Client: The target is a DUF1330 domain-containing protein from Alphaproteobacteria: MSERRYVRVVSLWIHPGQEAAFEAFEREAVRIMGRHGGQIDSAVRIALAEAGDPPFEVHVVSFPDRAAADSYASDPETMELRRQRAEIISRTEVLEGNPAGPYGG

The starting antibody Fv, numbered sequentially along each chain, is: VH: EVQLVESGGGLVQPGGSLRLSCAASGFIYVYAPYHWVRQAPGKGLEWVASIEQYEGYPSYADSVKGRFTISADTSKNTAYLQMNSLRAEDTAVYYCARGLHERRLYWGQGTLVTVSS VL: DIQMTQSPSSLSASVGDRVTITCRASQSIYNDLAWYQQKPGKAPKLLIYSTDKLQSGVPSRFSGSRSGTDFTLTISSLQPEDFATYYCQQDNDYSWTFGQGTKVEIK

Consultant: All structures and mutation effects discussed here are computed predictions, not measurements.

Client: What happens in the first trial, VH Y57Q/VL N92F?

Consultant: Predicted binding is weaker, so the starting design stays the baseline. There, VH Y57 in CDR-H2 rests against target R82, R83 and A86, and VL N92 in CDR-L3 against target S90. The variant has no reliable pose, so I can neither describe new contacts nor blame either mutation alone.

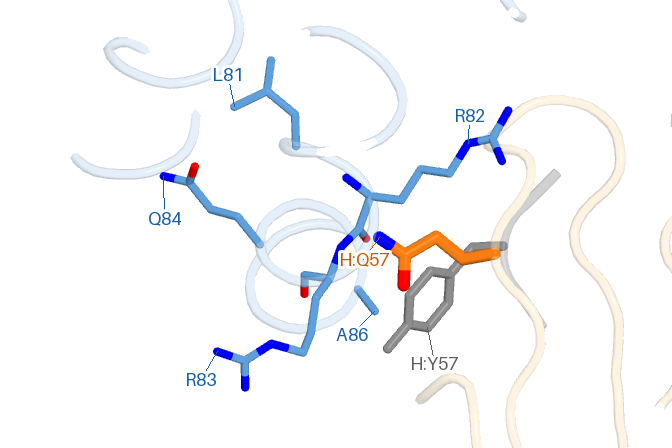
VH Y57Q overlaid on the earlier pose near target R82, R83 and A86, with the old side chain gray, the new one orange and target residues blue. Only one of the repeated predictions is pictured each time, with dashes for its possible hydrogen bonds; the text counts only contacts that most of the models share.

Client: And VH Y31L/L100G?

Consultant: This pair is predicted to boost binding and becomes the baseline. VH Y31 in CDR-H1 hydrogen-bonds to target R8 and packs against R8, V94 and E96, whereas leucine only grazes R8 and V94. VH position 100 in CDR-H3 just brushes target E93 either way. VH V30 gains packing and a backbone hydrogen bond with target V94, though VH E52 loses its salt bridge to target R85. Smaller side chains may let CDR-H1 settle against the target's strand, but their contributions are inseparable.

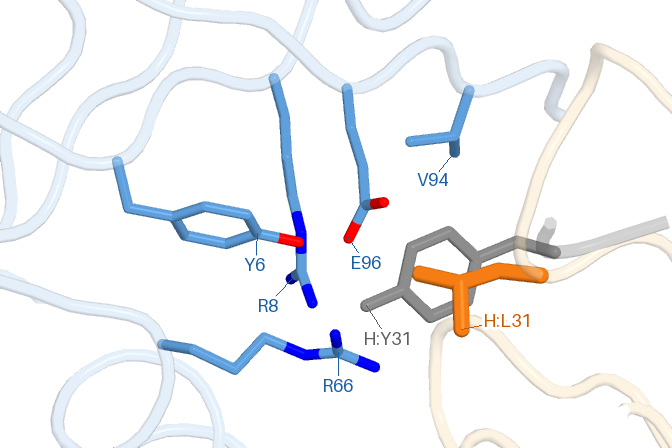
VH Y31L with target Y6, R8, R66, V94 and E96.

Client: What about VH E102G, in CDR-H3?

Consultant: It is predicted to be beneficial, and we keep it. The glutamate has no consistent contact in the baseline, while glycine makes a backbone hydrogen bond to target E93. VH H101 also bonds to that residue, and VH E52 regains its salt bridge. Removing a negative charge near a target glutamate, and adding flexibility, plausibly helps the loop approach.

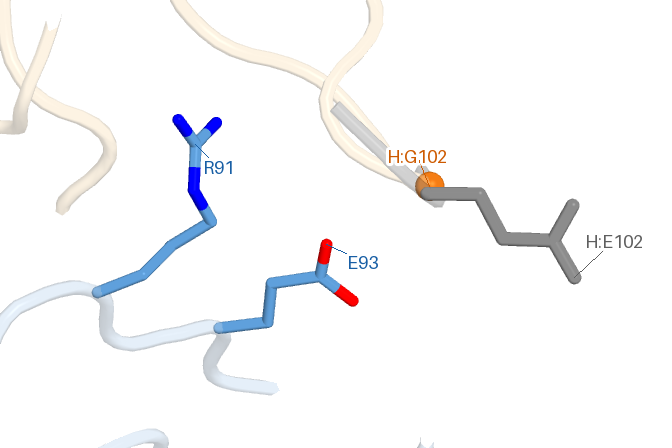
VH E102G with target R91 and E93.

Client: How does VH G56Q/G100L fare?

Consultant: Predicted binding is much weaker, and both mutations are dropped. In the baseline, the backbone of VH G56 in CDR-H2 hydrogen-bonds to target R82, and VH G100 lightly touches target E93. The variant cannot be placed with confidence. Glycine may permit a turn that glutamine strains, but restoring the leucine could also contribute.

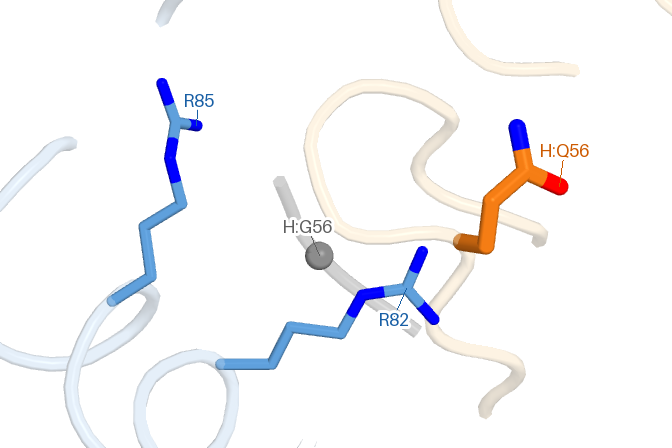
VH G56Q overlaid on the earlier pose, with target R82 and R85.

Client: What does VL N92F do alone?

Consultant: It is predicted to diminish binding, so the baseline stands. Asparagine only skims target S90, while phenylalanine packs against target H15, A86 and E87. However, VH V30 loses its hold on target V94, and VH E52 its salt bridge. The new packing seems to come at the expense of VH contacts.

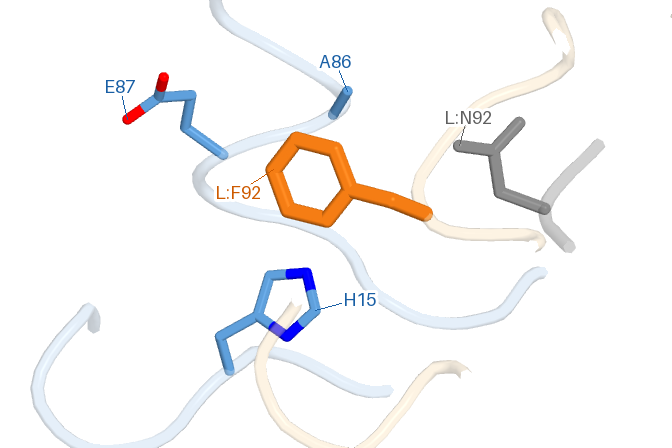
VL N92F with target H15, A86 and E87, the old binder overlaid on the new pose.

Client: And VH R103F/VL N92F?

Consultant: This variant is expected to be a stronger binder and is the new baseline. VH R103 in CDR-H3 lies against target R91, putting positive charges together. Phenylalanine instead packs on target W13 and R91, and its backbone hydrogen-bonds to E93. VL F92 again meets target H15, A86 and E87. The pose shifts, and the backbone bond to target V94 passes from VH V30 to L31.

Since VL N92F alone is unfavorable on the same baseline, VH R103F makes the difference, probably by replacing repulsion with aromatic packing. Whether it would help without its partner is untested.

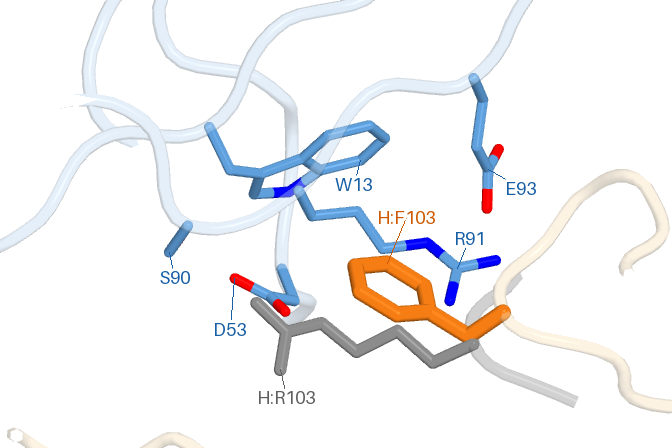
VH R103F with target W13, D53, S90, R91 and E93.

Client: What comes of VH E55D/Y57Q, both in CDR-H2?

Consultant: Predicted binding is stronger, and both carry forward. VH E55 hardly reaches target A73 and R85, but the shorter aspartate forms a salt bridge with target R82. VH Q57 keeps the tyrosine's packing on R82 while giving up target M79. VH Y54 gains a hydrogen bond to target R85, and VL Y94 one to the backbone of target R82, though VH S59 loses its bond to that arginine. Polar side chains appear to suit this arginine-rich helix, but neither mutation is tested alone.

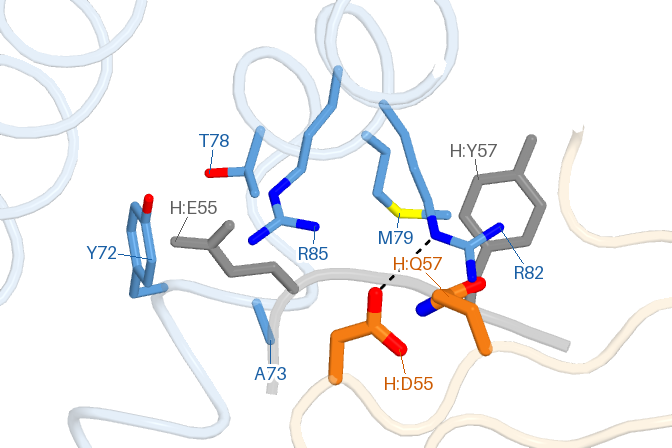
VH E55D/Y57Q with target A73, M79, R82 and R85.

Client: Next is VH A32F/G99E.

Consultant: The pair is predicted to be neutral and is not adopted. Neither original residue has a lasting target contact. VH F32 in CDR-H1 packs on target E93, and VH E99 in CDR-H3 forms a salt bridge with target R91. VH F103 loses its backbone bond to target E93, which may cancel those gains.

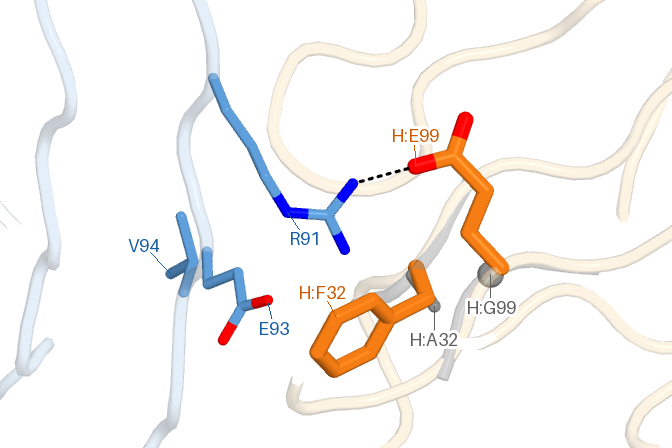
VH A32F/G99E with target R91, E93 and V94.

Client: How about VH R104Y, in CDR-H3?

Consultant: It is less likely to bind, by the model, so arginine stays. VH R104 only grazes target R91, and tyrosine makes no persistent contact. The losses lie elsewhere: the backbone bonds from VH G102 to target E93 and from VH Y54 to target R8, plus that tyrosine's packing on target T92. The arginine may support the loop's shape, though its own contacts do not explain the result.

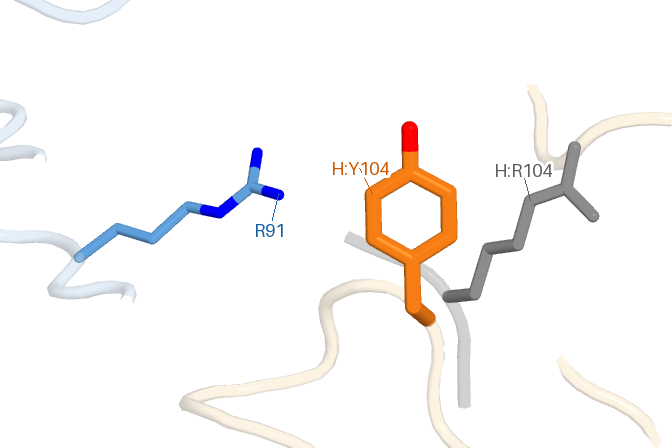
VH R104Y with target R91.

Client: What is the effect of VH L31E/F103L?

Consultant: These mutations are predicted to be deleterious and are discarded. VH L31 packs on target V94 and E96, whereas glutamate puts a like charge beside E96. VH L103 scarcely touches target R91 and E93, lacking the phenylalanine's packing on target W13 and its backbone bond. VH G102 also loses its bond to target E93. Repulsion and lost aromatic surface are both plausible causes.

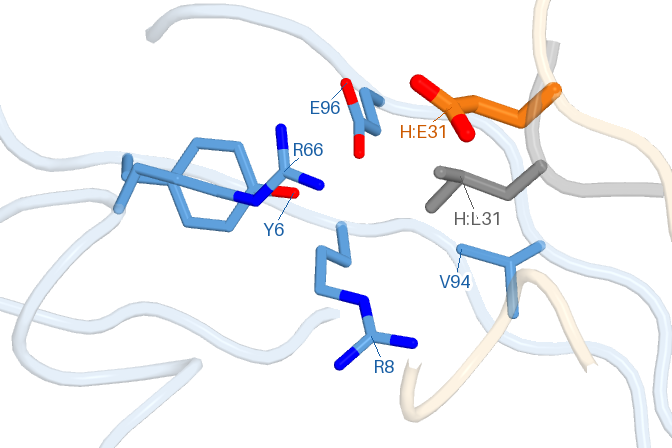
VH L31E with target Y6, R8, R66, V94 and E96.

Client: And VL F92P?

Consultant: We would expect a much weaker binder, so phenylalanine remains. Its packing on target H15, A86 and E87 disappears, and proline offers no stable replacement. VL D93 gains a salt bridge to target R85, but VL Y94 loses its bond to the backbone of target R82. Proline probably both vacates the patch and distorts CDR-L3.

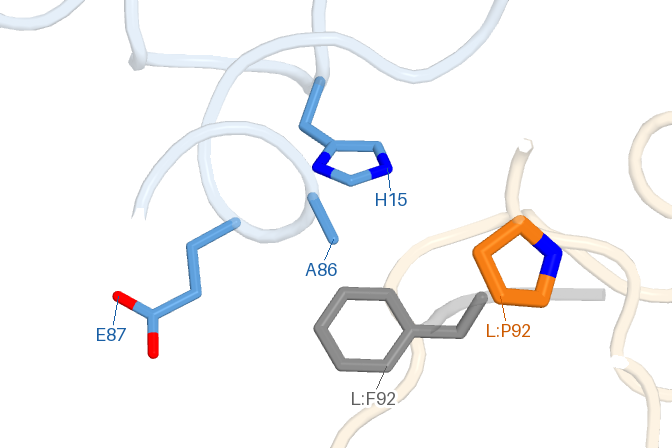
VL F92P with target H15, A86 and E87.

Client: What happens with VH Y29K, in CDR-H1?

Consultant: The model makes it more likely to bind, and it joins the baseline. Tyrosine hydrogen-bonds to the backbones of target T92 and V94 and packs on E93 and V94. Lysine only brushes target V94, L95 and E96, so the contacts do not explain the gain. Positive charge may suit this acidic stretch, but no salt bridge appears.

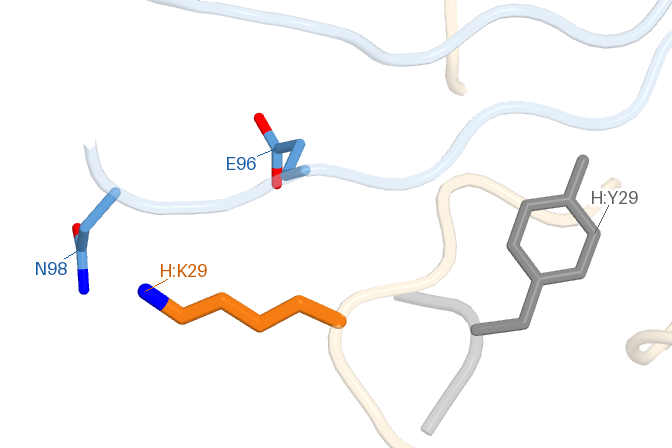
VH Y29K with target E96 and N98, the old binder overlaid on the new pose.

Client: And VH V30R, next door?

Consultant: Predicted binding is weaker, and we keep valine. Both side chains pack on target L95, and arginine adds a salt bridge to target E93. Yet VH G102 loses its backbone bond to E93, VH F103 its packing on target W13, and VH Y54 its packing on target T92. The long side chain may disturb the neighboring loops.

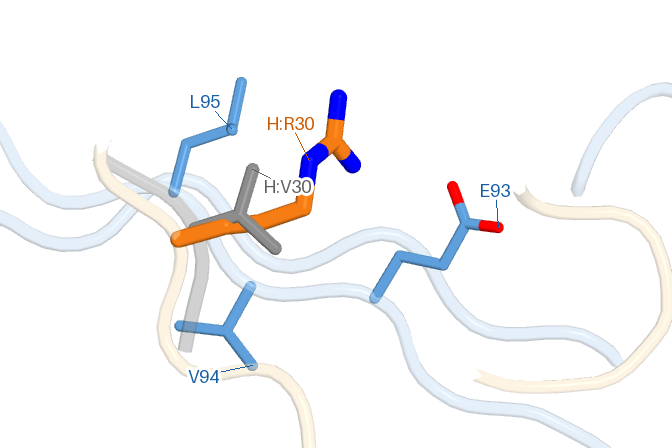
VH V30R with target E93, V94 and L95.

Client: What about VH G100E?

Consultant: Predicted binding is essentially unchanged, so the baseline keeps glycine. Either residue hydrogen-bonds to target R91 through its backbone. The carboxylate finds no partner, which may be why it adds nothing.

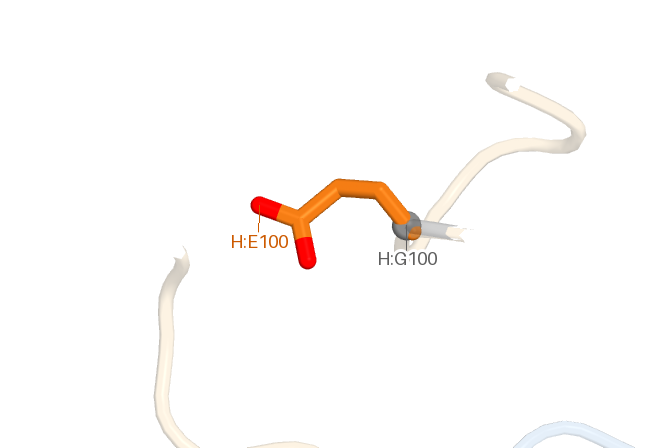
VH G100E, with no target residue close enough to be drawn.

Client: How does VH V30R/A32F turn out?

Consultant: It is predicted to diminish binding sharply and is rejected. VH R30 packs on target L95 as valine does, now without a salt bridge, and VH F32, like alanine, has no regular target contact. Both VH G102 and F103 lose their backbone bonds to target E93. The drop exceeds that of VH V30R alone, suggesting that extra bulk in CDR-H1 further displaces CDR-H3.

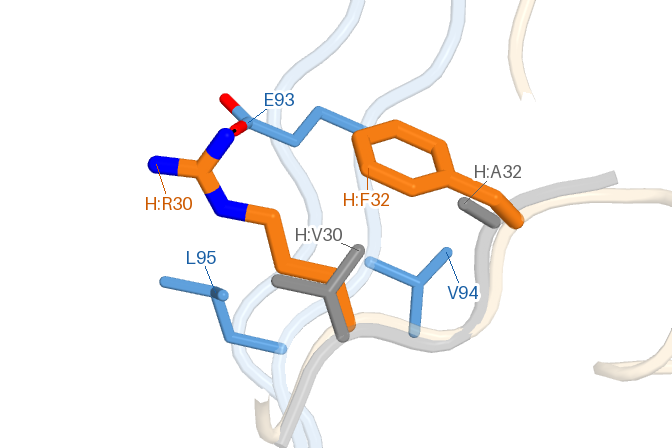
VH V30R/A32F with target E93, V94 and L95.

Client: Which design is best overall?

Consultant: The one carrying VH Y29K/Y31L/E55D/Y57Q/L100G/E102G/R103F and VL N92F. It has a confidently modelled interface and much stronger predicted binding than the start.

Its sequence is: VH: EVQLVESGGGLVQPGGSLRLSCAASGFIKVLAPYHWVRQAPGKGLEWVASIEQYDGQPSYADSVKGRFTISADTSKNTAYLQMNSLRAEDTAVYYCARGGHGFRLYWGQGTLVTVSS VL: DIQMTQSPSSLSASVGDRVTITCRASQSIYNDLAWYQQKPGKAPKLLIYSTDKLQSGVPSRFSGSRSGTDFTLTISSLQPEDFATYYCQQDFDYSWTFGQGTKVEIK

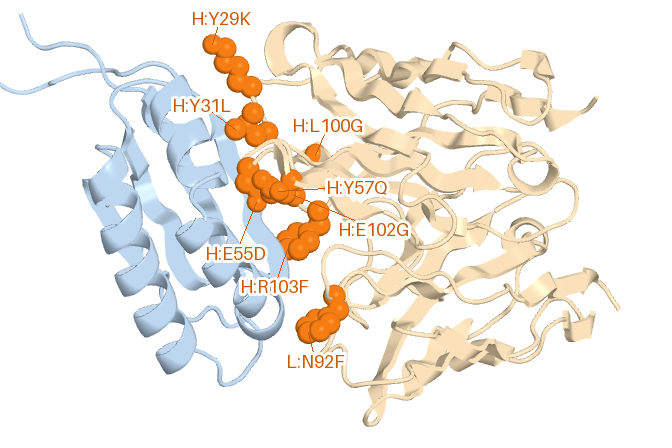
The final complex, with the target pale blue, the binder pale orange and side chains that differ from the start as orange spheres.

Client: So what does this target want from a binder?

Consultant: The predictions favor backbone hydrogen bonds to the target strand from R91 to V94, made by VH L31, G100, G102 and F103. They favor modest hydrophobic side chains at VH 30 and 31 against target V94, L95 and E96, glycine at VH 102, and an aromatic ring at VH 103 against target W13, D53 and R91.

At target R82 and R85, they favor acidic and polar partners: VH D55, Q57 and Y54, with VL Y94. Around target H15 and E87, VL F92 supplies aromatic packing, favored in the designs that also carry VH F103, and is flanked by hydrogen bonds from VL Y30 and D32. Lysine at VH 29 and arginine at VH 104 are preferred to tyrosine despite little direct contact.

They disfavor proline at VL 92, bulk at VH 30 and 32 together, and probably like charges facing target R91 or E96. A new salt bridge brings no predicted gain in these trials when a backbone bond to target E93 is lost alongside it.